The starting design is a 63-residue, three-helix minibinder against the bleomycin resistance protein of Pseudomonas.

Target: MINLHDIRYVRLGTANLEDARRYATEILGLEVAREANGAIYFRSDSRDHTLCYYEGDPRETTTAFEVTTAEELEHAAVLLESNEFSVTHGSRNDAEARHVHELIRFQDPSGNNIELVLRPHASGPATSLTRCWYHRLQSYRPTHA

Starting binder: MDERVERAERALDEFDGDDLTPNERAALVAAVPRHGGPASPRLARARREAMEYFRRIANNILN

Modelled complex:
Amino acid sequence: MINLHDIRYVRLGTANLEDARRYATEILGLEVAREANGAIYFRSDSRDHTLCYYEGDPRETTTAFEVTTAEELEHAAVLLESNEFSVTHGSRNDAEARHVHELIRFQDPSGNNIELVLRPHASGPATSLTRCWYHRLQSYRPTHA
Amino acid sequence: MDERVERAERALDEFDGDDLTPNERAALVAAVPRHGGPASPRLARARREAMEYFRRIANNILN
Repeated sequence: MINLHDIRYVRLGTANLEDARRYATEILGLEVAREANGAIYFRSDSRDHTLCYYEGDPRETTTAFEVTTAEELEHAAVLLESNEFSVTHGSRNDAEARHVHELIRFQDPSGNNIELVLRPHASGPATSLTRCWYHRLQSYRPTHA
Repeated sequence: MDERVERAERALDEFDGDDLTPNERAALVAAVPRHGGPASPRLARARREAMEYFRRIANNILN
């Protein structure tokens, strides 16, 4: 049995990365964590990132679940292959971009991408990172008008 | 009443409440904090439902 307790981050494709940046920050209230290689990473709390927009098909949706042990990750890959799912093991570059130790990737029957990730990096609590949905107004106070 | 909460709820209203796309569900999961979260119970429930949607799919495949 594999315990999927939480989604660590999501990845979404976009046809226009700058439009996605404005949407993520102005509408969704996320903060930019980093930018690299045609992608922008955002967060809503103390996780390393909770959202990545990358240039690509806007219909592409990836959800990433954390697994606890390397044994669980290996078991999942074996199980998926035995049930005729195509499993891709993430490259070192994939893992480094996502700030995780290791990952595998597959698709659900509807074509949505699922990643299982091992040991995502923690960013730790930060005061500025807690300024998400309900604190955004402090950034827009009339001192800028 | 918090203007950010009102904006987030208006954004949620733009989502079709009973027919959210996977992209819209993913956006909710990413945008609403896990803890120390928004003042809006509605946003918290919407995030939980989106989380359960993806968790059920993954569990059905893996377990």

Binder helix 2 lies against target strand residues I7, V10, L12, T50 and L51. Helix 3 covers a largely hydrophobic surface, including target L4, F65, L80 and F106. All structures and binding outcomes here are computed, not measured. Each candidate edits the reference, the best design so far.

## Candidate 1

Problem: Sort P22V+A26R+A58G into one of three bins: stronger binder, weaker binder, or no change.

Solution: Much weaker, by prediction, with no reliable pose. Binder A26 and A58 rest on target V10 and F65 respectively. Arginine may crowd the first site, while glycine may loosen helix 3.

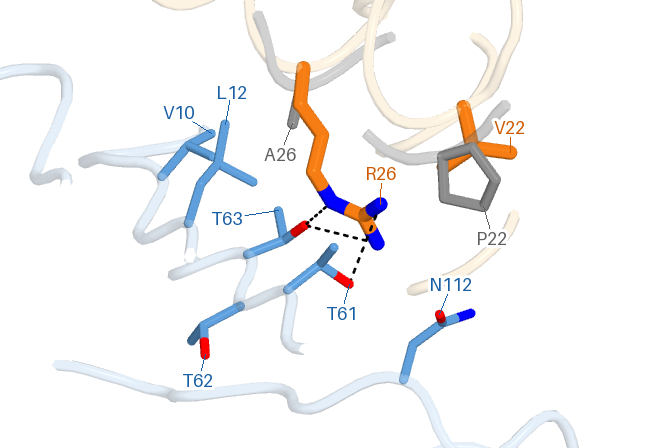
A26R and P22V near target V10, L12 and T61, with old side chains gray, new ones orange and target residues blue. Throughout, dashed lines are the polar contacts of just the one model drawn; the text follows the consensus of the predictions, so the two can differ.

## Candidate 2

Problem: What is your verdict on F15Y+G37W+N63W: a help, a hindrance, or neither?

Solution: A predicted hindrance. Binder N63 hydrogen-bonds to the target's I2 backbone, which tryptophan might disturb, but the variant's placement is uncertain.

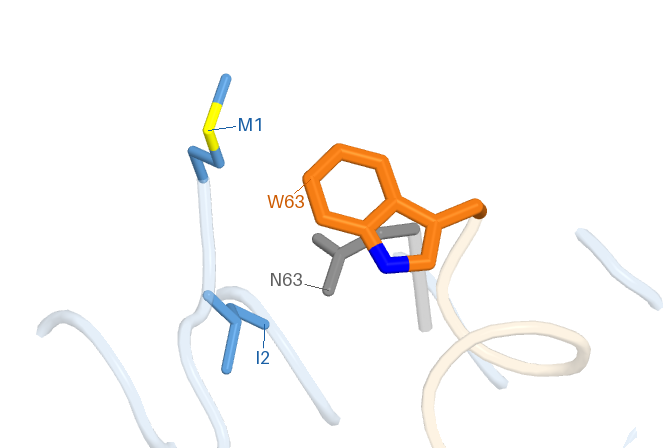
N63W beside target M1 and I2.

## Candidate 3

Problem: Does R47K+F54V+L62E bind more poorly than the reference, as my colleague thinks?

Solution: Yes, according to the prediction. No dependable pose emerges. Glutamate probably suits binder L62's hydrophobic pocket poorly, and valine may lose F54's reach to target I7 and T63.

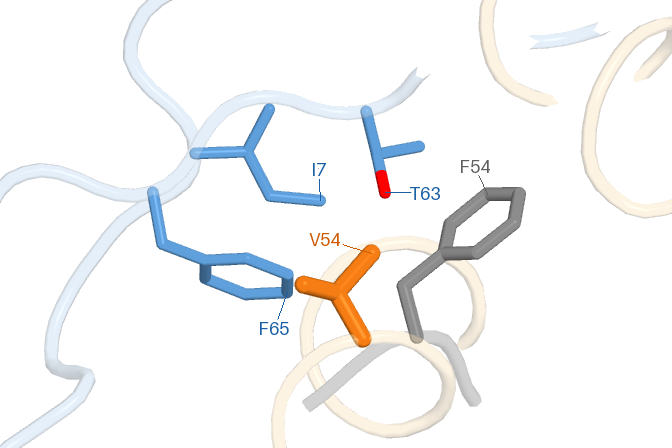
F54V overlaid on the reference pose, near target I7, T63 and F65.

## Candidate 4

Problem: Is E3I+L62V+N63Y stronger, weaker, or unchanged?

Solution: Weaker, as modelled. Binder L62 nestles among target L4, L80, F106 and L116. Valine is shorter and less comfortable in helices, a plausible cost, though the new contacts are unresolved.

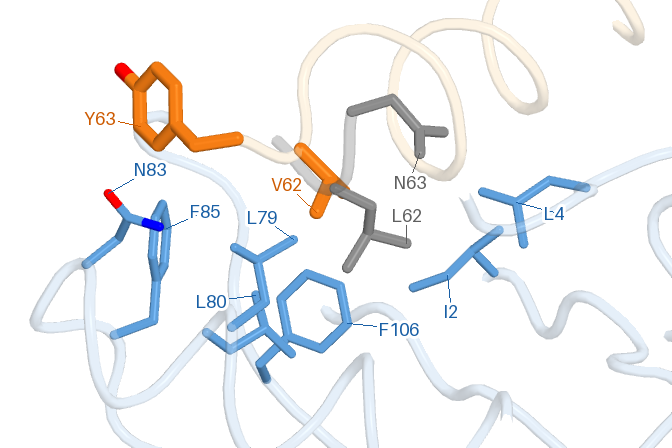
L62V and N63Y overlaid on the reference pose, near target I2, L80 and F106.

## Candidate 5

Problem: Does P33L+R34A+R47K help binding, hinder it, or neither?

Solution: It is predicted to hinder, and its pose is unsettled. Alanine cannot keep binder R34's salt bridge to target D6, but losing proline's restraint on the loop could also be responsible.

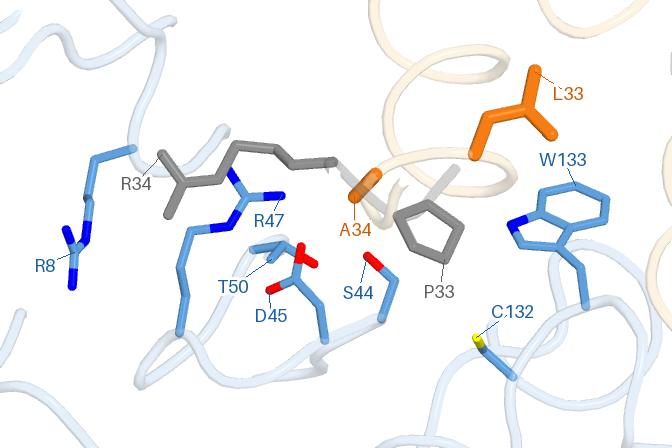
R34A and P33L overlaid on the reference pose, near target S44, D45 and R47.

## Candidate 6

Problem: My colleague expects R7Y+P33L to weaken binding. Do you agree?

Solution: Yes, predicted binding falls sharply, leaving no trustworthy pose. Binder R7 has no lasting contact and P33 only grazes target S44 and D45, so contacts explain little. Loop shape may matter.

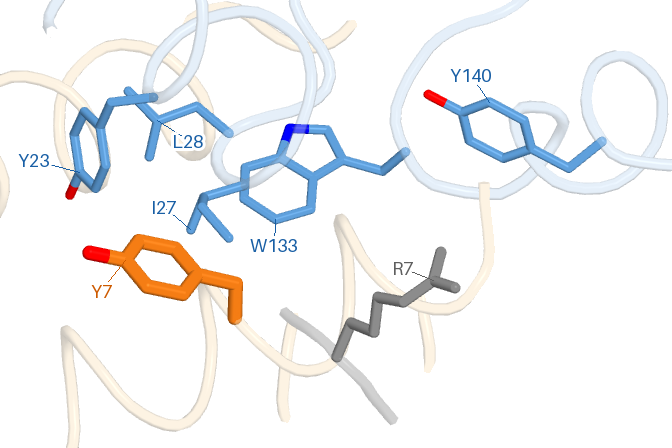
R7Y overlaid on the reference pose, near target Y23, I27 and L28.

## Candidate 7

Problem: Classify A8M+P33R+P38L as stronger, weaker, or unchanged.

Solution: Much weaker in the prediction, with no clear placement. None of the original residues grips the target, but removing both prolines may slacken the binder's loop.

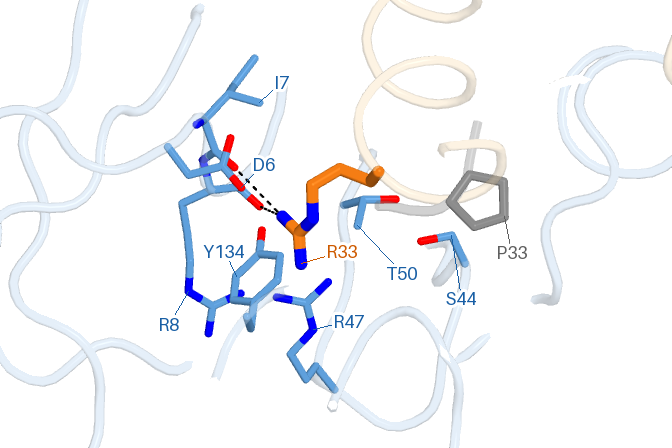
P33R near target D6, R8 and S44.

## Candidate 8

Problem: Is D2N+N23S+F54V a help, a hindrance, or neither?

Solution: A computed hindrance. The pose is uncertain, but shorter side chains may sacrifice binder N23's hydrogen bond to the target's P58 backbone and binder F54's aromatic packing.

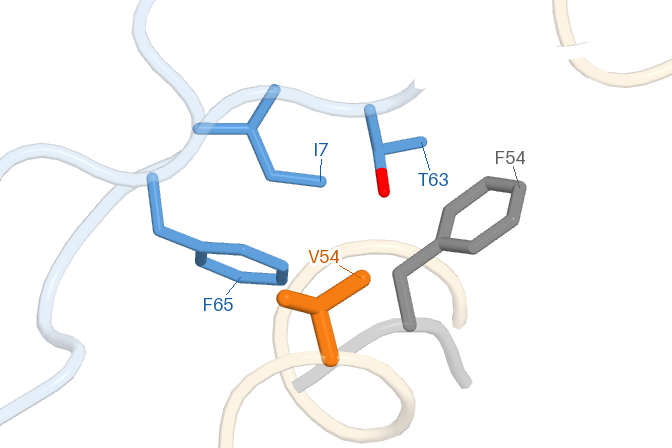
F54V overlaid on the reference pose, beside target I7, T63 and F65.

## Candidate 9

Problem: Is it true that R4L+R7E+I57Y binds more poorly than the reference?

Solution: Yes, far more poorly as modelled, without a reliable pose. Tyrosine may crowd target D108, where binder I57 rests. Replacing both arginines also makes helix 1 more negative.

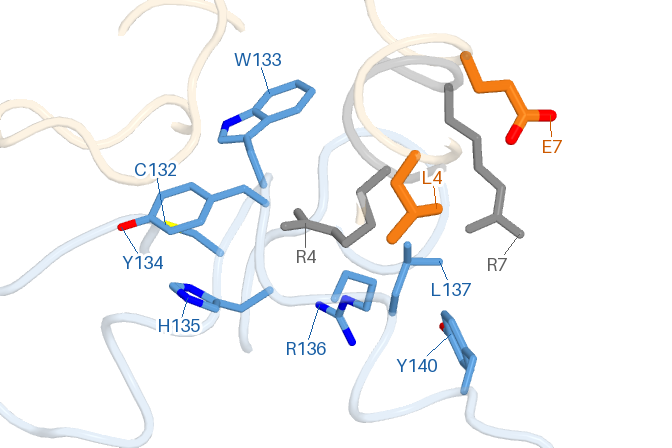
R4L and R7E overlaid on the reference pose, near target W133, R136 and Y140.

## Candidate 10

Problem: Where does R4F+R7Q+R55N belong: stronger, weaker, or unchanged?

Solution: Weaker, by prediction. Binder R55 hydrogen-bonds to the backbone of target L4 and H5. Asparagine may be too short to engage this region, though no firm pose confirms it.

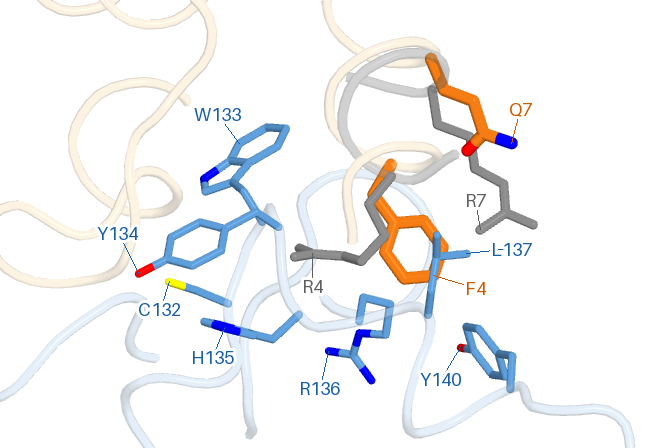
R4F and R7Q overlaid on the reference pose, near target W133, R136 and Y140.

## Candidate 11

Problem: Your verdict on L43F+L62F: help, hindrance, or neither?

Solution: A predicted hindrance, with uncertain placement. Phenylalanine may overfill the pocket holding binder L62. Binder L43 makes no regular target contact, but enlarging it could disturb the fold.

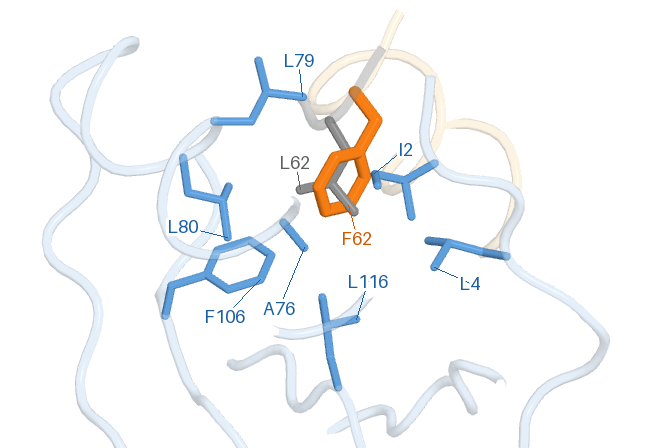
L62F among target L4, L80, F106 and L116.

## Candidate 12

Problem: My colleague thinks R7K+N23Q binds more poorly than the reference. Is that so?

Solution: No, it is predicted to bind more strongly, and both edits enter the reference. Like N23, binder Q23 touches target L12, but it trades the P58 backbone hydrogen bond for bonds to target T61 and the R59 backbone. Binder position 7 still lacks lasting contact, so glutamine's extra reach is the likelier cause, though it is not tested alone. Elsewhere, binder R55 loses its bond to target L4.

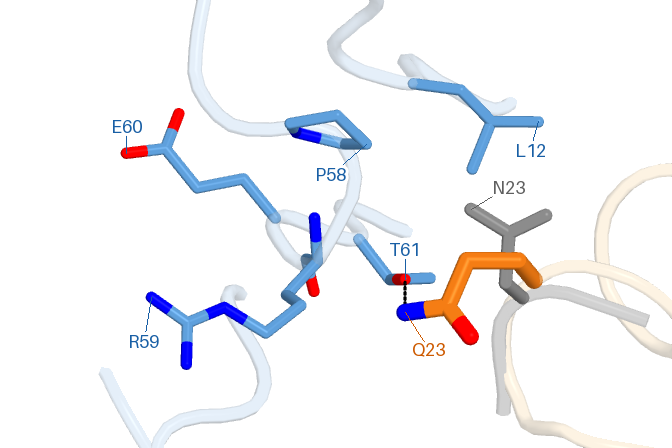
N23Q beside target L12, P58, R59 and T61.

## Candidate 13

Problem: Sort A8L+R34A+R47K: stronger, weaker, or unchanged?

Solution: Stronger, as computed, and it becomes the reference. Binder L8 now reaches target L28. A34 keeps the backbone hydrogen bond to target D45 while giving up the D6 salt bridge, packing against target R47, and likely repulsion from target R8 and R47. Binder K47 remains near target R47's like charge, and binder R4 gains a bond to the target's S44 backbone.

Candidate 5 shares R34A+R47K, suggesting that P33L hurts there, A8L helps here, or both, although the references also differ.

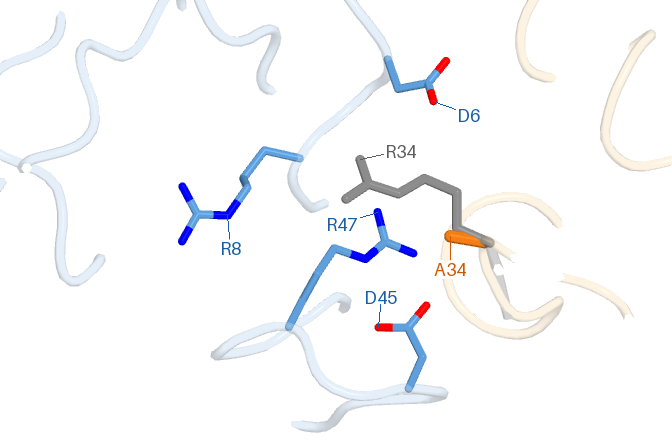
R34A near target D6, R8, D45 and R47.

## Candidate 14

Problem: Would A26V+A30K help, hinder, or do neither?

Solution: It greatly hinders predicted binding, and no dependable pose remains. Binder A26 meets target V10, while A30 tucks against target T50 and L51, its backbone bonding to S44 and T50. Larger residues probably prevent that close approach.

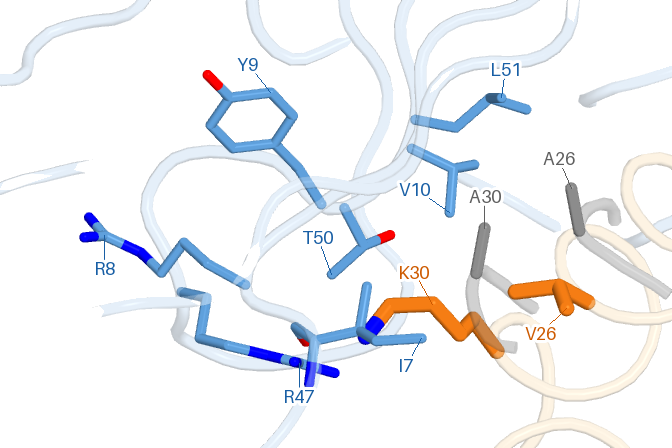
A30K and A26V overlaid on the reference pose, near target V10, T50 and L51.

## Candidate 15

Problem: Does A30E+A58R+N60R weaken binding, as my colleague suspects?

Solution: Yes, severely in the prediction. The new contacts are unresolved, but long, charged residues probably fit badly where the alanines meet target L51, F65 and I114.

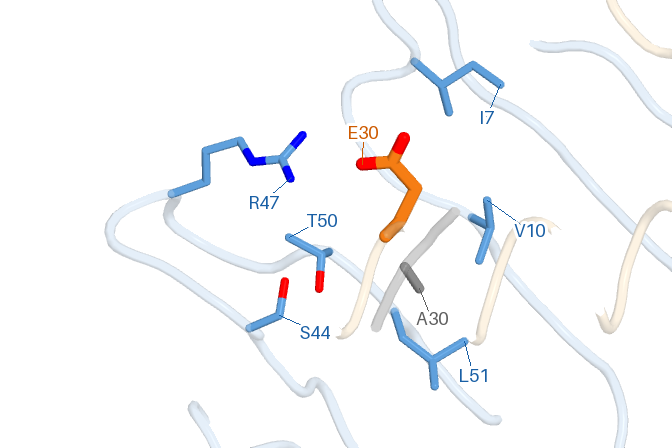
A30E overlaid on the reference pose, near target S44, T50 and L51.

## Candidate 16

Problem: Which bin fits R4Q+R55Y+N59R: stronger, weaker, or unchanged?

Solution: Stronger, by prediction, and all three edits carry forward. Binder R55 only brushes the target in the reference, whereas Y55 lies against target L4, I7 and F65, a hydrophobic patch that plausibly suits a ring. Binder Q4 stays against target G29 and bonds to the L28 backbone instead of G29 and S44. Binder position 59 loses its faint contacts.

Elsewhere, binder A31 gains target L30, while L62 and N63 lose target F106 and M1 respectively. No single edit can claim the gain.

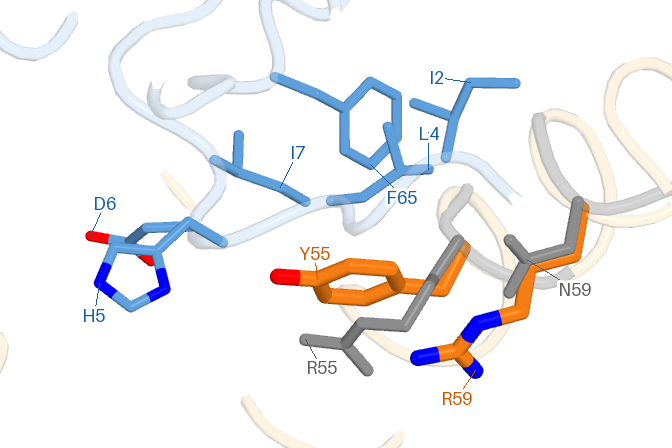
R55Y and N59R near target I2, L4, I7 and F65.

## Candidate 17

Problem: How do you judge L28F+A30M+G36R: help, hindrance, or neither?

Solution: A large predicted hindrance, with no convincing pose. Of these binder residues, only A30 steadily touches the target. Methionine is uncharged, so bulk may be the fault common to its replacements.

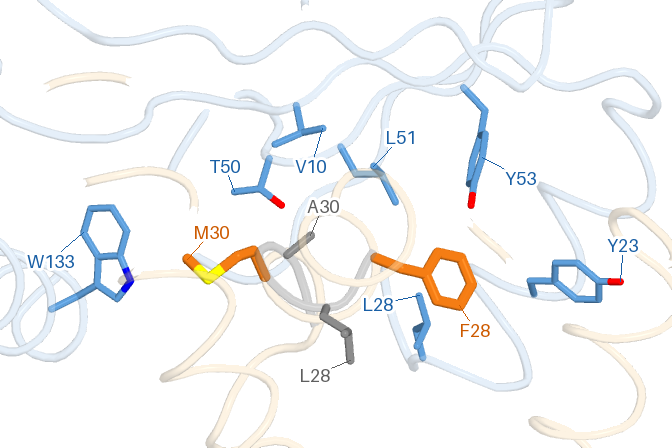
A30M and L28F near target V10, T50 and L51.

## What the target wants

Candidate 16 is the overall best, predicted to bind far better than the start. It carries R4Q+R7K+A8L+N23Q+R34A+R47K+R55Y+N59R.

Final binder: MDEQVEKLERALDEFDGDDLTPQERAALVAAVPAHGGPASPRLARAKREAMEYFYRIARNILN

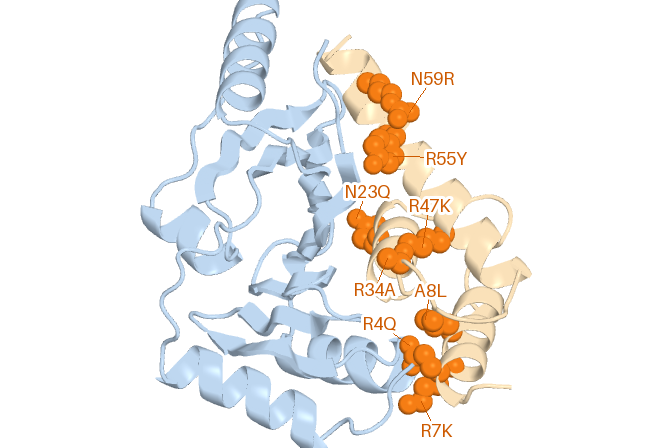
The final complex, target pale blue and binder pale orange, with side chains that differ from the start as orange spheres.

Because the edits come in groups, preferences at single positions are inferences. The predictions favor alanine at binder positions 26, 30 and 58, where the helices approach target V10, L51 and F65. They favor larger hydrophobic side chains around these: L8 against target L28, F54 against T61 and T63, Y55 against L4, I7 and F65, and L62 against L4, L80 and L116. Binder V29, M51, I57 and I61 add further packing.

Polar contacts come from glutamine at binder positions 4 and 23, and from the backbone at 34, where alanine suffices beside the target's arginines. The predictions argue against bulk or charge at the close-fitting alanines, especially A30, against shrinking F54, against resizing or charging L62, and against replacing the binder's loop proline P33.